Researcher: The target is a hydroxymyristoyl-ACP dehydratase from Pseudomonadota: MPEQARWQTIAADHPALPGHFPGNPIVPGVVLLSQVWDAVCREAGTPLHCTGWPSVKFLAPLLPGVPFRVDVEFGAAQSAKFVCRTAAGTIAQGSVRFSGEKT

The starting design is a 71-residue minibinder: SEAADAVEQLLFAGAGRGSEKVREAFEELVELVDESELKKLLSQMRRKYKGNKNVDSASKALLKIFRELKQ

Backbone model:
């Protein structure tokens, strides 16, 4: 079983990502959050229903093709904390709420 | 419209800038539209930015997150 198969890249292959705001292509925040949600469900072992994102901080830009990982820690019932990082450090962190049963 | 502005912001806001605004726009959008209305807005944005693969990718991501939140 691959223990560290969490490293991934955003699938956008073109430098024309929506980075027209100040000129550098940057992965959109909503795209990164969709990967966070995928990781939460994967770690839970079952499909969950997202009920909110009470805390989200984007700390550094993510460029297309740069490897990143999503680390998930289940805490209080129906919530999880997440940290997204690259080799250079943390790029996003926060928490997500959900309904359904973690298995 | 307010909903259309929120969708456009979410499609173009990058990770690492305006982070609070991205979350706020997303949660506000959830309050303003249902899935059918979101699909219409996303279709409009994909037409407005025809040929932009990043708009296509971000649109799919936004719809996915929206559905997960509404379920």
């Amino acid at each position: 079983m691959p223990e560290q198969a969490r490293w991934q890249t955003i699938a956008a292959d073109h430098p024309a990502l929506p980075g027209h705001f100040p000129g550098n292509p940057i992965v959109p925040g909503v795209v990164l959050l969709s990967q966070v949600w995928d990781a939460v469900c994967r770690e839970a072992g079952t499909p969950l229903h997202c009920t909110g994102w009470p805390s989200v901080k984007f700390l550094a830009p993510l460029l297309p093709g740069v490897p990143f990982r999503v680390d998930v820690e289940f805490g209080a019932a129906q919530s999880a904390k997440f940290v997204c990082r690259t080799a250079a450090g943390t790029i996003a962190q926060g928490s997500v709420r959900f309904s359904g049963e973690k298995t | 419209s307010e909903a259309a502005d929120a969708v456009e912001q979410l499609l173009f806001a990058g990770a690492g800038r305006g982070s609070e605004k991205v979350r706020e726009a997303f949660e506000e959008l959830v309050e303003l539209v249902d899935e059918s209305e979101l699909k219409k807005l996303l279709s409009q944005m994909r037409r407005k930015y025809k040929g932009n693969k990043n708009v296509d990718s971000a649109s799919k991501a936004l719809l996915k997150i929206f559905r997960e939140l509404k379920q």

How does it sit?

Modeller: The prediction cannot place it reliably, so its contacts are unknown. All structures and binding changes here are computed, not measured.

Researcher: The first variant makes F12->M in the binder's first helix and L69->V in its last.

Modeller: The modelled interaction gets weaker. Both positions stay hydrophobic, but with the binder still unplaced, no contact explains the drop.

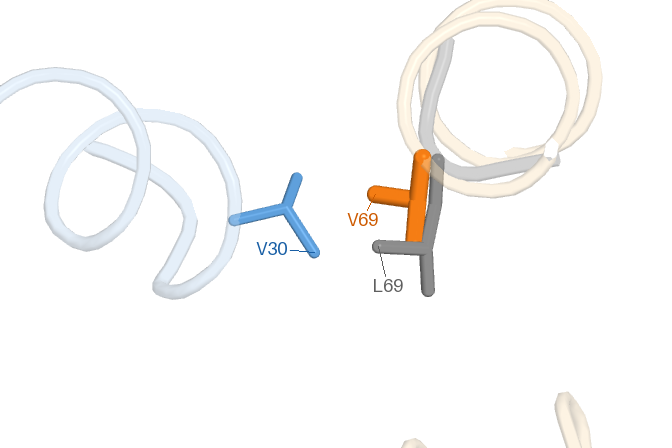
L69->V near target V30, old binder overlaid on the new pose, with the old side chain gray, the new orange and target residues blue. Each close-up shows one of several predicted models, with close polar atoms joined by dashes; a bond that most other predictions lack is treated as absent in the text.

Researcher: What about S19->M, in the second helix?

Modeller: Again the modelled interaction weakens. A small hydroxyl gives way to a long nonpolar chain, and the placement stays uncertain.

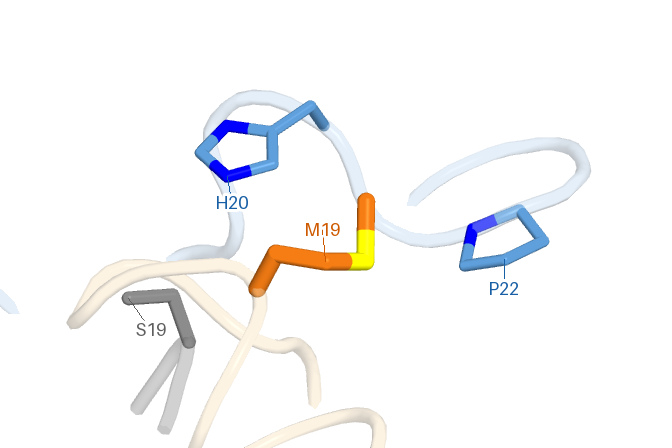
S19->M near target H20 and P22, old binder overlaid on the new pose.

Researcher: And A15->L, in the loop after the first helix, with N54->F in the last helix?

Modeller: That pair weakens the predicted interaction. It adds hydrophobic bulk without producing a dependable pose.

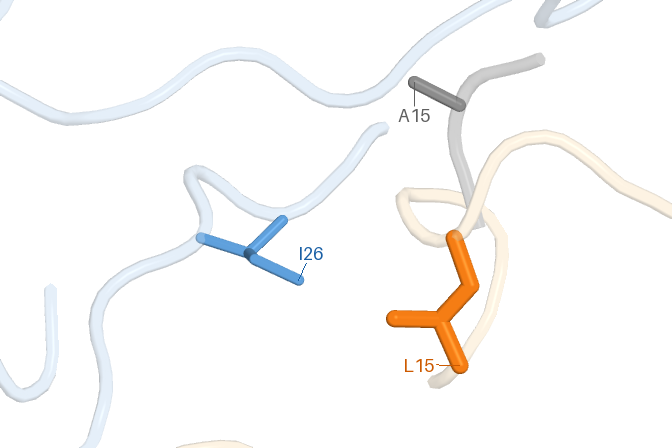
A15->L near target I26, old binder overlaid on the new pose.

Researcher: Suppose the loop takes A13->V, alongside N54->L.

Modeller: The modelled interaction is weaker here too. The binder remains unsettled, so I cannot say which edit matters.

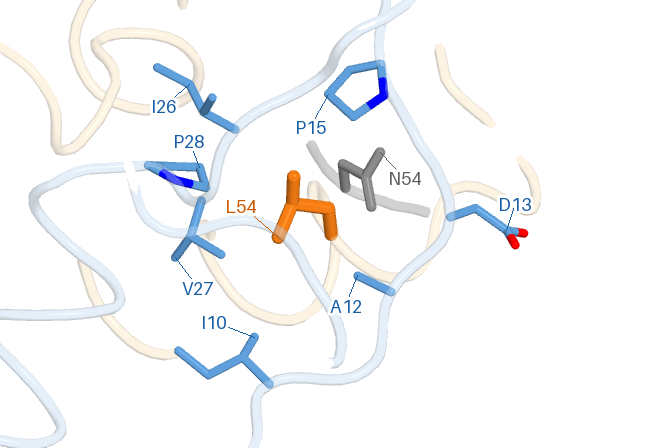
N54->L with target residues including I26, V27 and P28.

Researcher: Next come F26->Y in the second helix and E68->D in the last.

Modeller: The modelled interaction probably gets weaker. The ring gains a hydroxyl and the acid shortens, but no trustworthy contacts emerge.

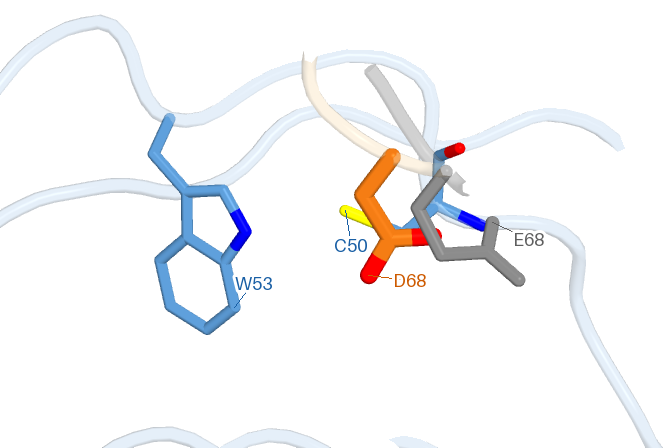
E68->D near target C50 and W53, old binder overlaid on the new pose.

Researcher: What about G16->A in the loop, with E68->K?

Modeller: They give a weaker modelled interaction. Restricting the loop and reversing that charge still leaves the pose unresolved, so the starting sequence remains the working design.

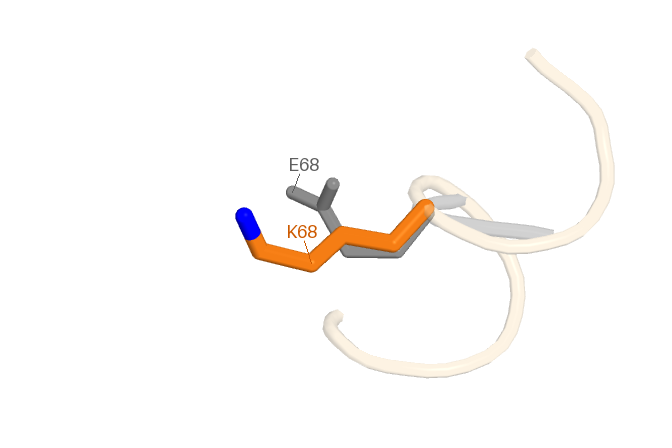
E68->K, old binder overlaid on the new pose, with no target residue close enough to draw.

Researcher: And E68->S alone?

Modeller: The modelled interaction gets much stronger, and this becomes the working design. The binder now has a well-defined pose, with S68 against target W37 and a backbone-to-backbone hydrogen bond to target C50. A small, uncharged side chain probably lets the helix approach that strand closely.

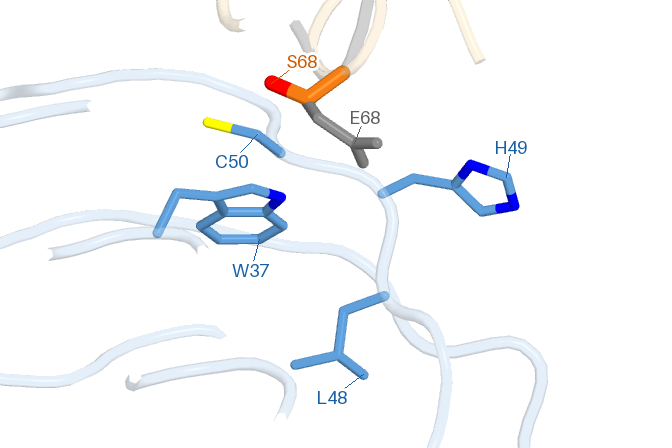
E68->S with target W37, L48, H49 and C50.

Researcher: Now R23->S and L69->M. In the second helix, R23 rests on target W53 and P54, while L69 meets target C50 and T51.

Modeller: Together they strengthen the modelled interaction, and both are kept. S23 hydrogen bonds to the backbone of target W53 and P54, and M69 lies against target C50 and W53. Serine may suit the exposed backbone, and flexible methionine the tryptophan ring, but their contributions cannot be separated.

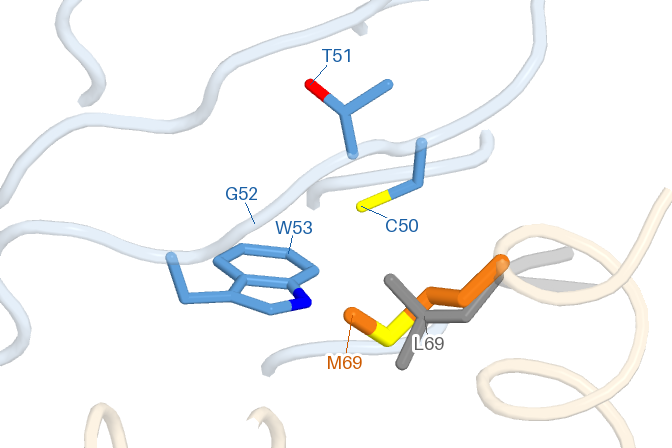
L69->M with target C50, T51, G52 and W53.

Researcher: Then G14->N and S68->A. In the loop, G14 only grazes target F58; S68 has its contacts with target W37 and C50.

Modeller: The predicted interaction is stronger, so both join the working design. N14 leans on target I26 and hydrogen bonds to the backbone of target V27. A68 preserves the serine's contacts, so the hydroxyl looks unnecessary. Binder S23 loses its bond to target P54, and binder I65 leaves target V30. Better loop coverage or alanine's preference for helices could explain the gain.

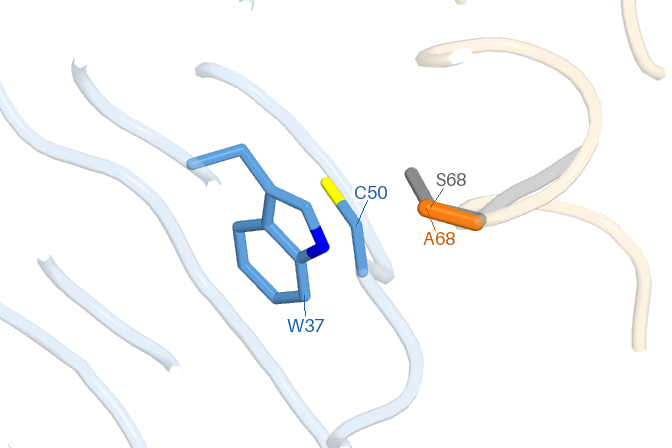
S68->A with target W37 and C50.

Researcher: What does N54->F do by itself? N54 touches target P25 and P28 and hydrogen bonds to the backbone of target I26.

Modeller: The modelled interaction hardly changes, and N54 stays. The ring settles against target I26 and P28, perhaps making up in nonpolar contact for the missing hydrogen bond.

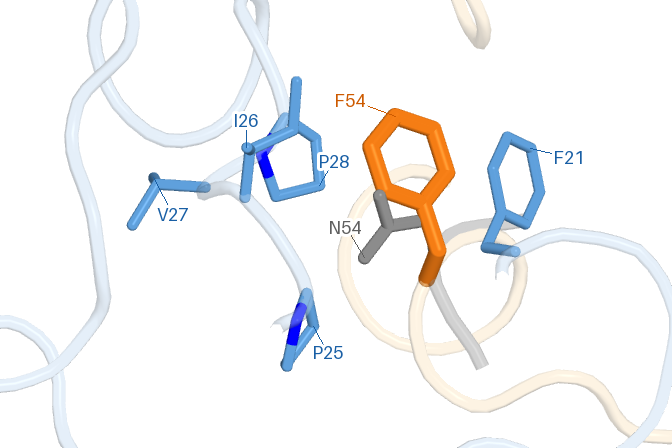
N54->F with target F21, P25, I26, V27 and P28.

Researcher: And N14->D, where the asparagine meets target I26 and bonds to target V27?

Modeller: That leaves the modelled interaction about level, so it is not adopted. Aspartate keeps the contact with target I26 but cannot donate the side-chain hydrogen bond. Binder S19 trades its bond to target F58 for simple contact, while binder S23 regains its bond to target P54. Size may matter more at 14 than the bond does.

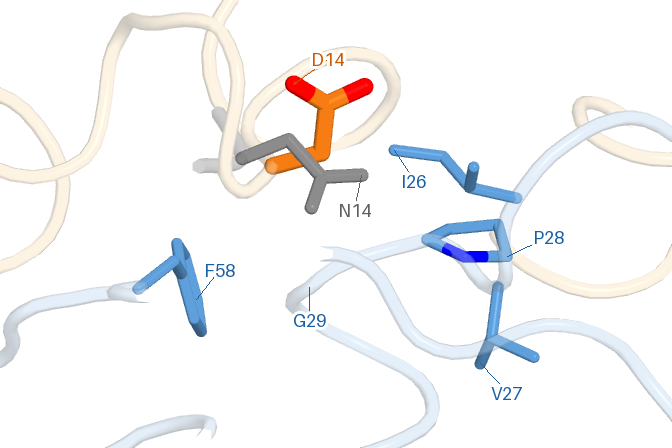
N14->D with target I26, V27, P28, G29 and F58.

Researcher: Consider S19->A with A68->E. S19 touches target K57 and bonds to the backbone of target F58; A68 sits by target W37 and bonds to target C50.

Modeller: The modelled interaction becomes much weaker. A19 contacts target F58 without a hydrogen bond. E68 still touches target W37, but its backbone bonds to target H49 instead of C50. Given the earlier gain on removing this glutamate, I suspect it disturbs the close approach, though both edits could contribute.

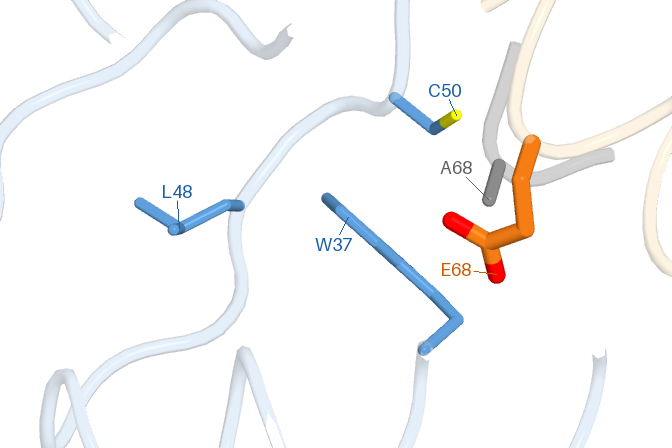
A68->E with target W37, L48 and C50.

Researcher: How about A13->R and F26->I? A13 touches target F58 and shares a backbone hydrogen bond with target G29. F26 lies on target L33 and W53.

Modeller: There is a large weakening of the modelled interaction. R13 keeps the backbone bond but leaves target F58, and I26 merely brushes target V30 and L33. Binder A15 and V22 also lose hold of target A60 and V56, respectively, despite new contacts elsewhere. Arginine may crowd the loop, and isoleucine may lack the ring's reach.

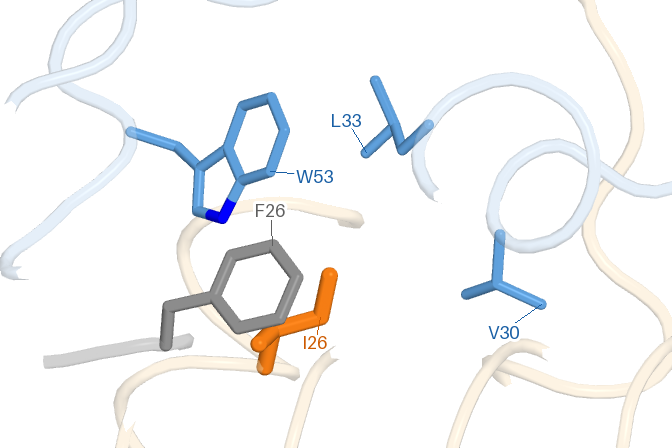
F26->I with target V30, L33 and W53.

Researcher: Next, N14->Q and A58->Q. N14 has its contacts with target I26 and V27, and A58, in the last helix, rests on target P28.

Modeller: The predicted interaction weakens sharply. Q14 only skims target F21, I26 and F58. Q58 reaches target P28 and V30, but binder N54 loses target P28 and its bond to target I26. The longer side chains plausibly fit poorly around this target loop; neither is tested alone.

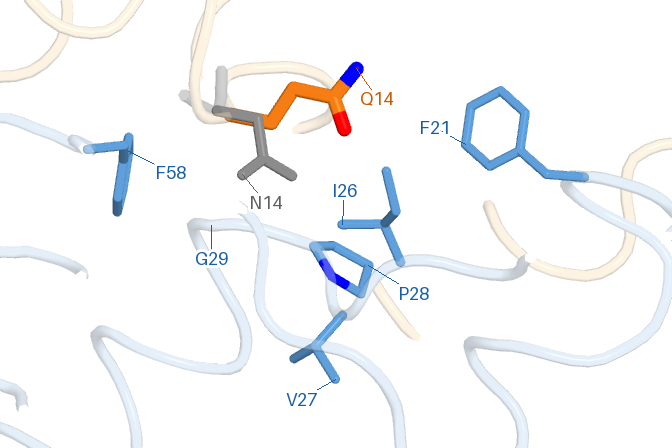
N14->Q with target F21, I26, V27, P28, G29 and F58.

Researcher: What if S19, touching target K57 and bonded to target F58, takes the edit S19->W?

Modeller: The modelled interaction is essentially unchanged, and serine stays. Tryptophan lies along target K57 and F58, and binder S23 again bonds to target P54. Those contacts may offset the lost serine bond, and there seems to be room for bulk in this pose.

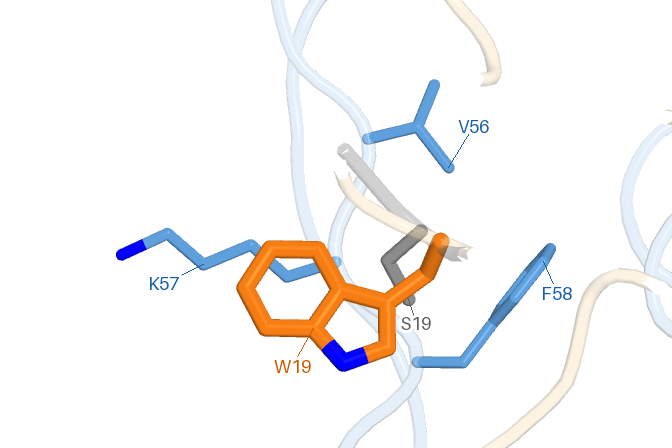
S19->W with target V56, K57 and F58.

Researcher: And N54->T, replacing the residue that meets target P25, I26 and P28?

Modeller: It makes no appreciable difference to the modelled interaction, so the working design stands. Threonine retains only target P28, while binder I65 picks up target V30. As with phenylalanine, the asparagine's hydrogen bond appears dispensable.

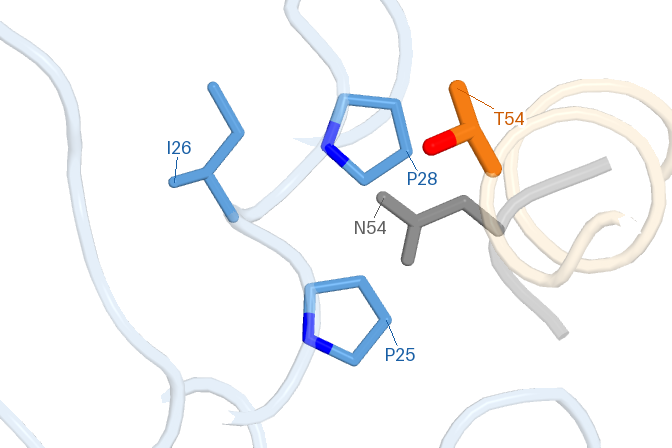
N54->T with target P25, I26 and P28.

Researcher: What about L10->H? In the first helix, L10 sits against target V30.

Modeller: The modelled interaction gets far weaker. Histidine scarcely reaches target V30, and binder N14 loses its bond to target V27. Binder L62 now touches target V30, evidently without compensating. A polar ring is probably a poor substitute for leucine against this nonpolar side chain.

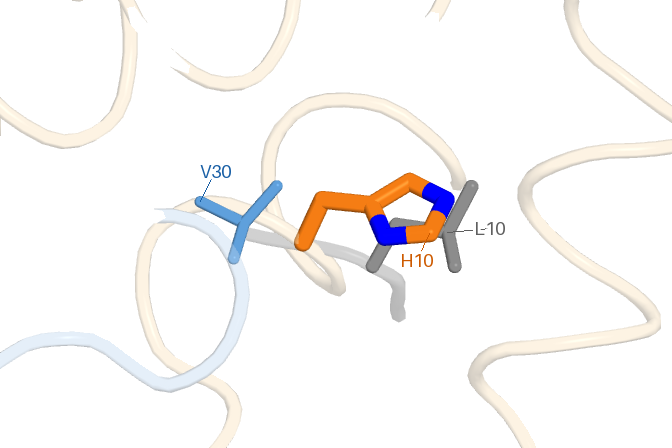
L10->H with target V30.

Researcher: Which design comes out best overall?

Modeller: The one carrying G14->N, R23->S, E68->A and L69->M: SEAADAVEQLLFANAGRGSEKVSEAFEELVELVDESELKKLLSQMRRKYKGNKNVDSASKALLKIFRAMKQ

Its predicted interaction is much stronger than the starting design's, with a confidently placed interface.

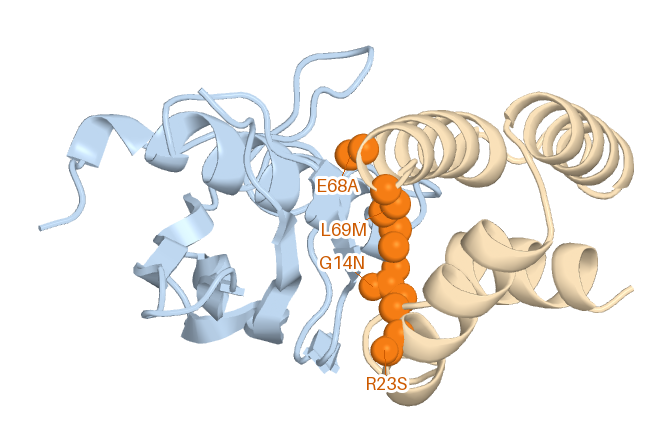
The final complex, target pale blue and binder pale orange, with side chains that differ from the start as orange spheres.

Researcher: So what does this target want from a binder?

Modeller: The predictions favor nonpolar cover for the target helix around V30 and L33 and for nearby W53, supplied by binder L10, F26, A61, I65 and M69. They also favor a small, uncharged residue at binder 68, serine or alanine, beside target W37 with a backbone bond to target C50. The single edits at 10 and 68 give the clearest evidence.

In the binder loop, compact side chains seem preferred: A13 bonds through its backbone to target G29, asparagine or aspartate at 14 meets target I26, and A15 covers target F58, A60 and P61. Binder V22 contacts target V56, S23 bonds to the backbone of target W53, and K64 forms a salt bridge with target D38, though none is tested alone. Once the pose is established, binder 19 and 54 tolerate quite different side chains.

The predictions argue against histidine at binder 10 and charge at 68. More tentatively, since these edits come in pairs, they discourage long side chains at 13, 14 and 58, and giving up the aromatic ring at 26.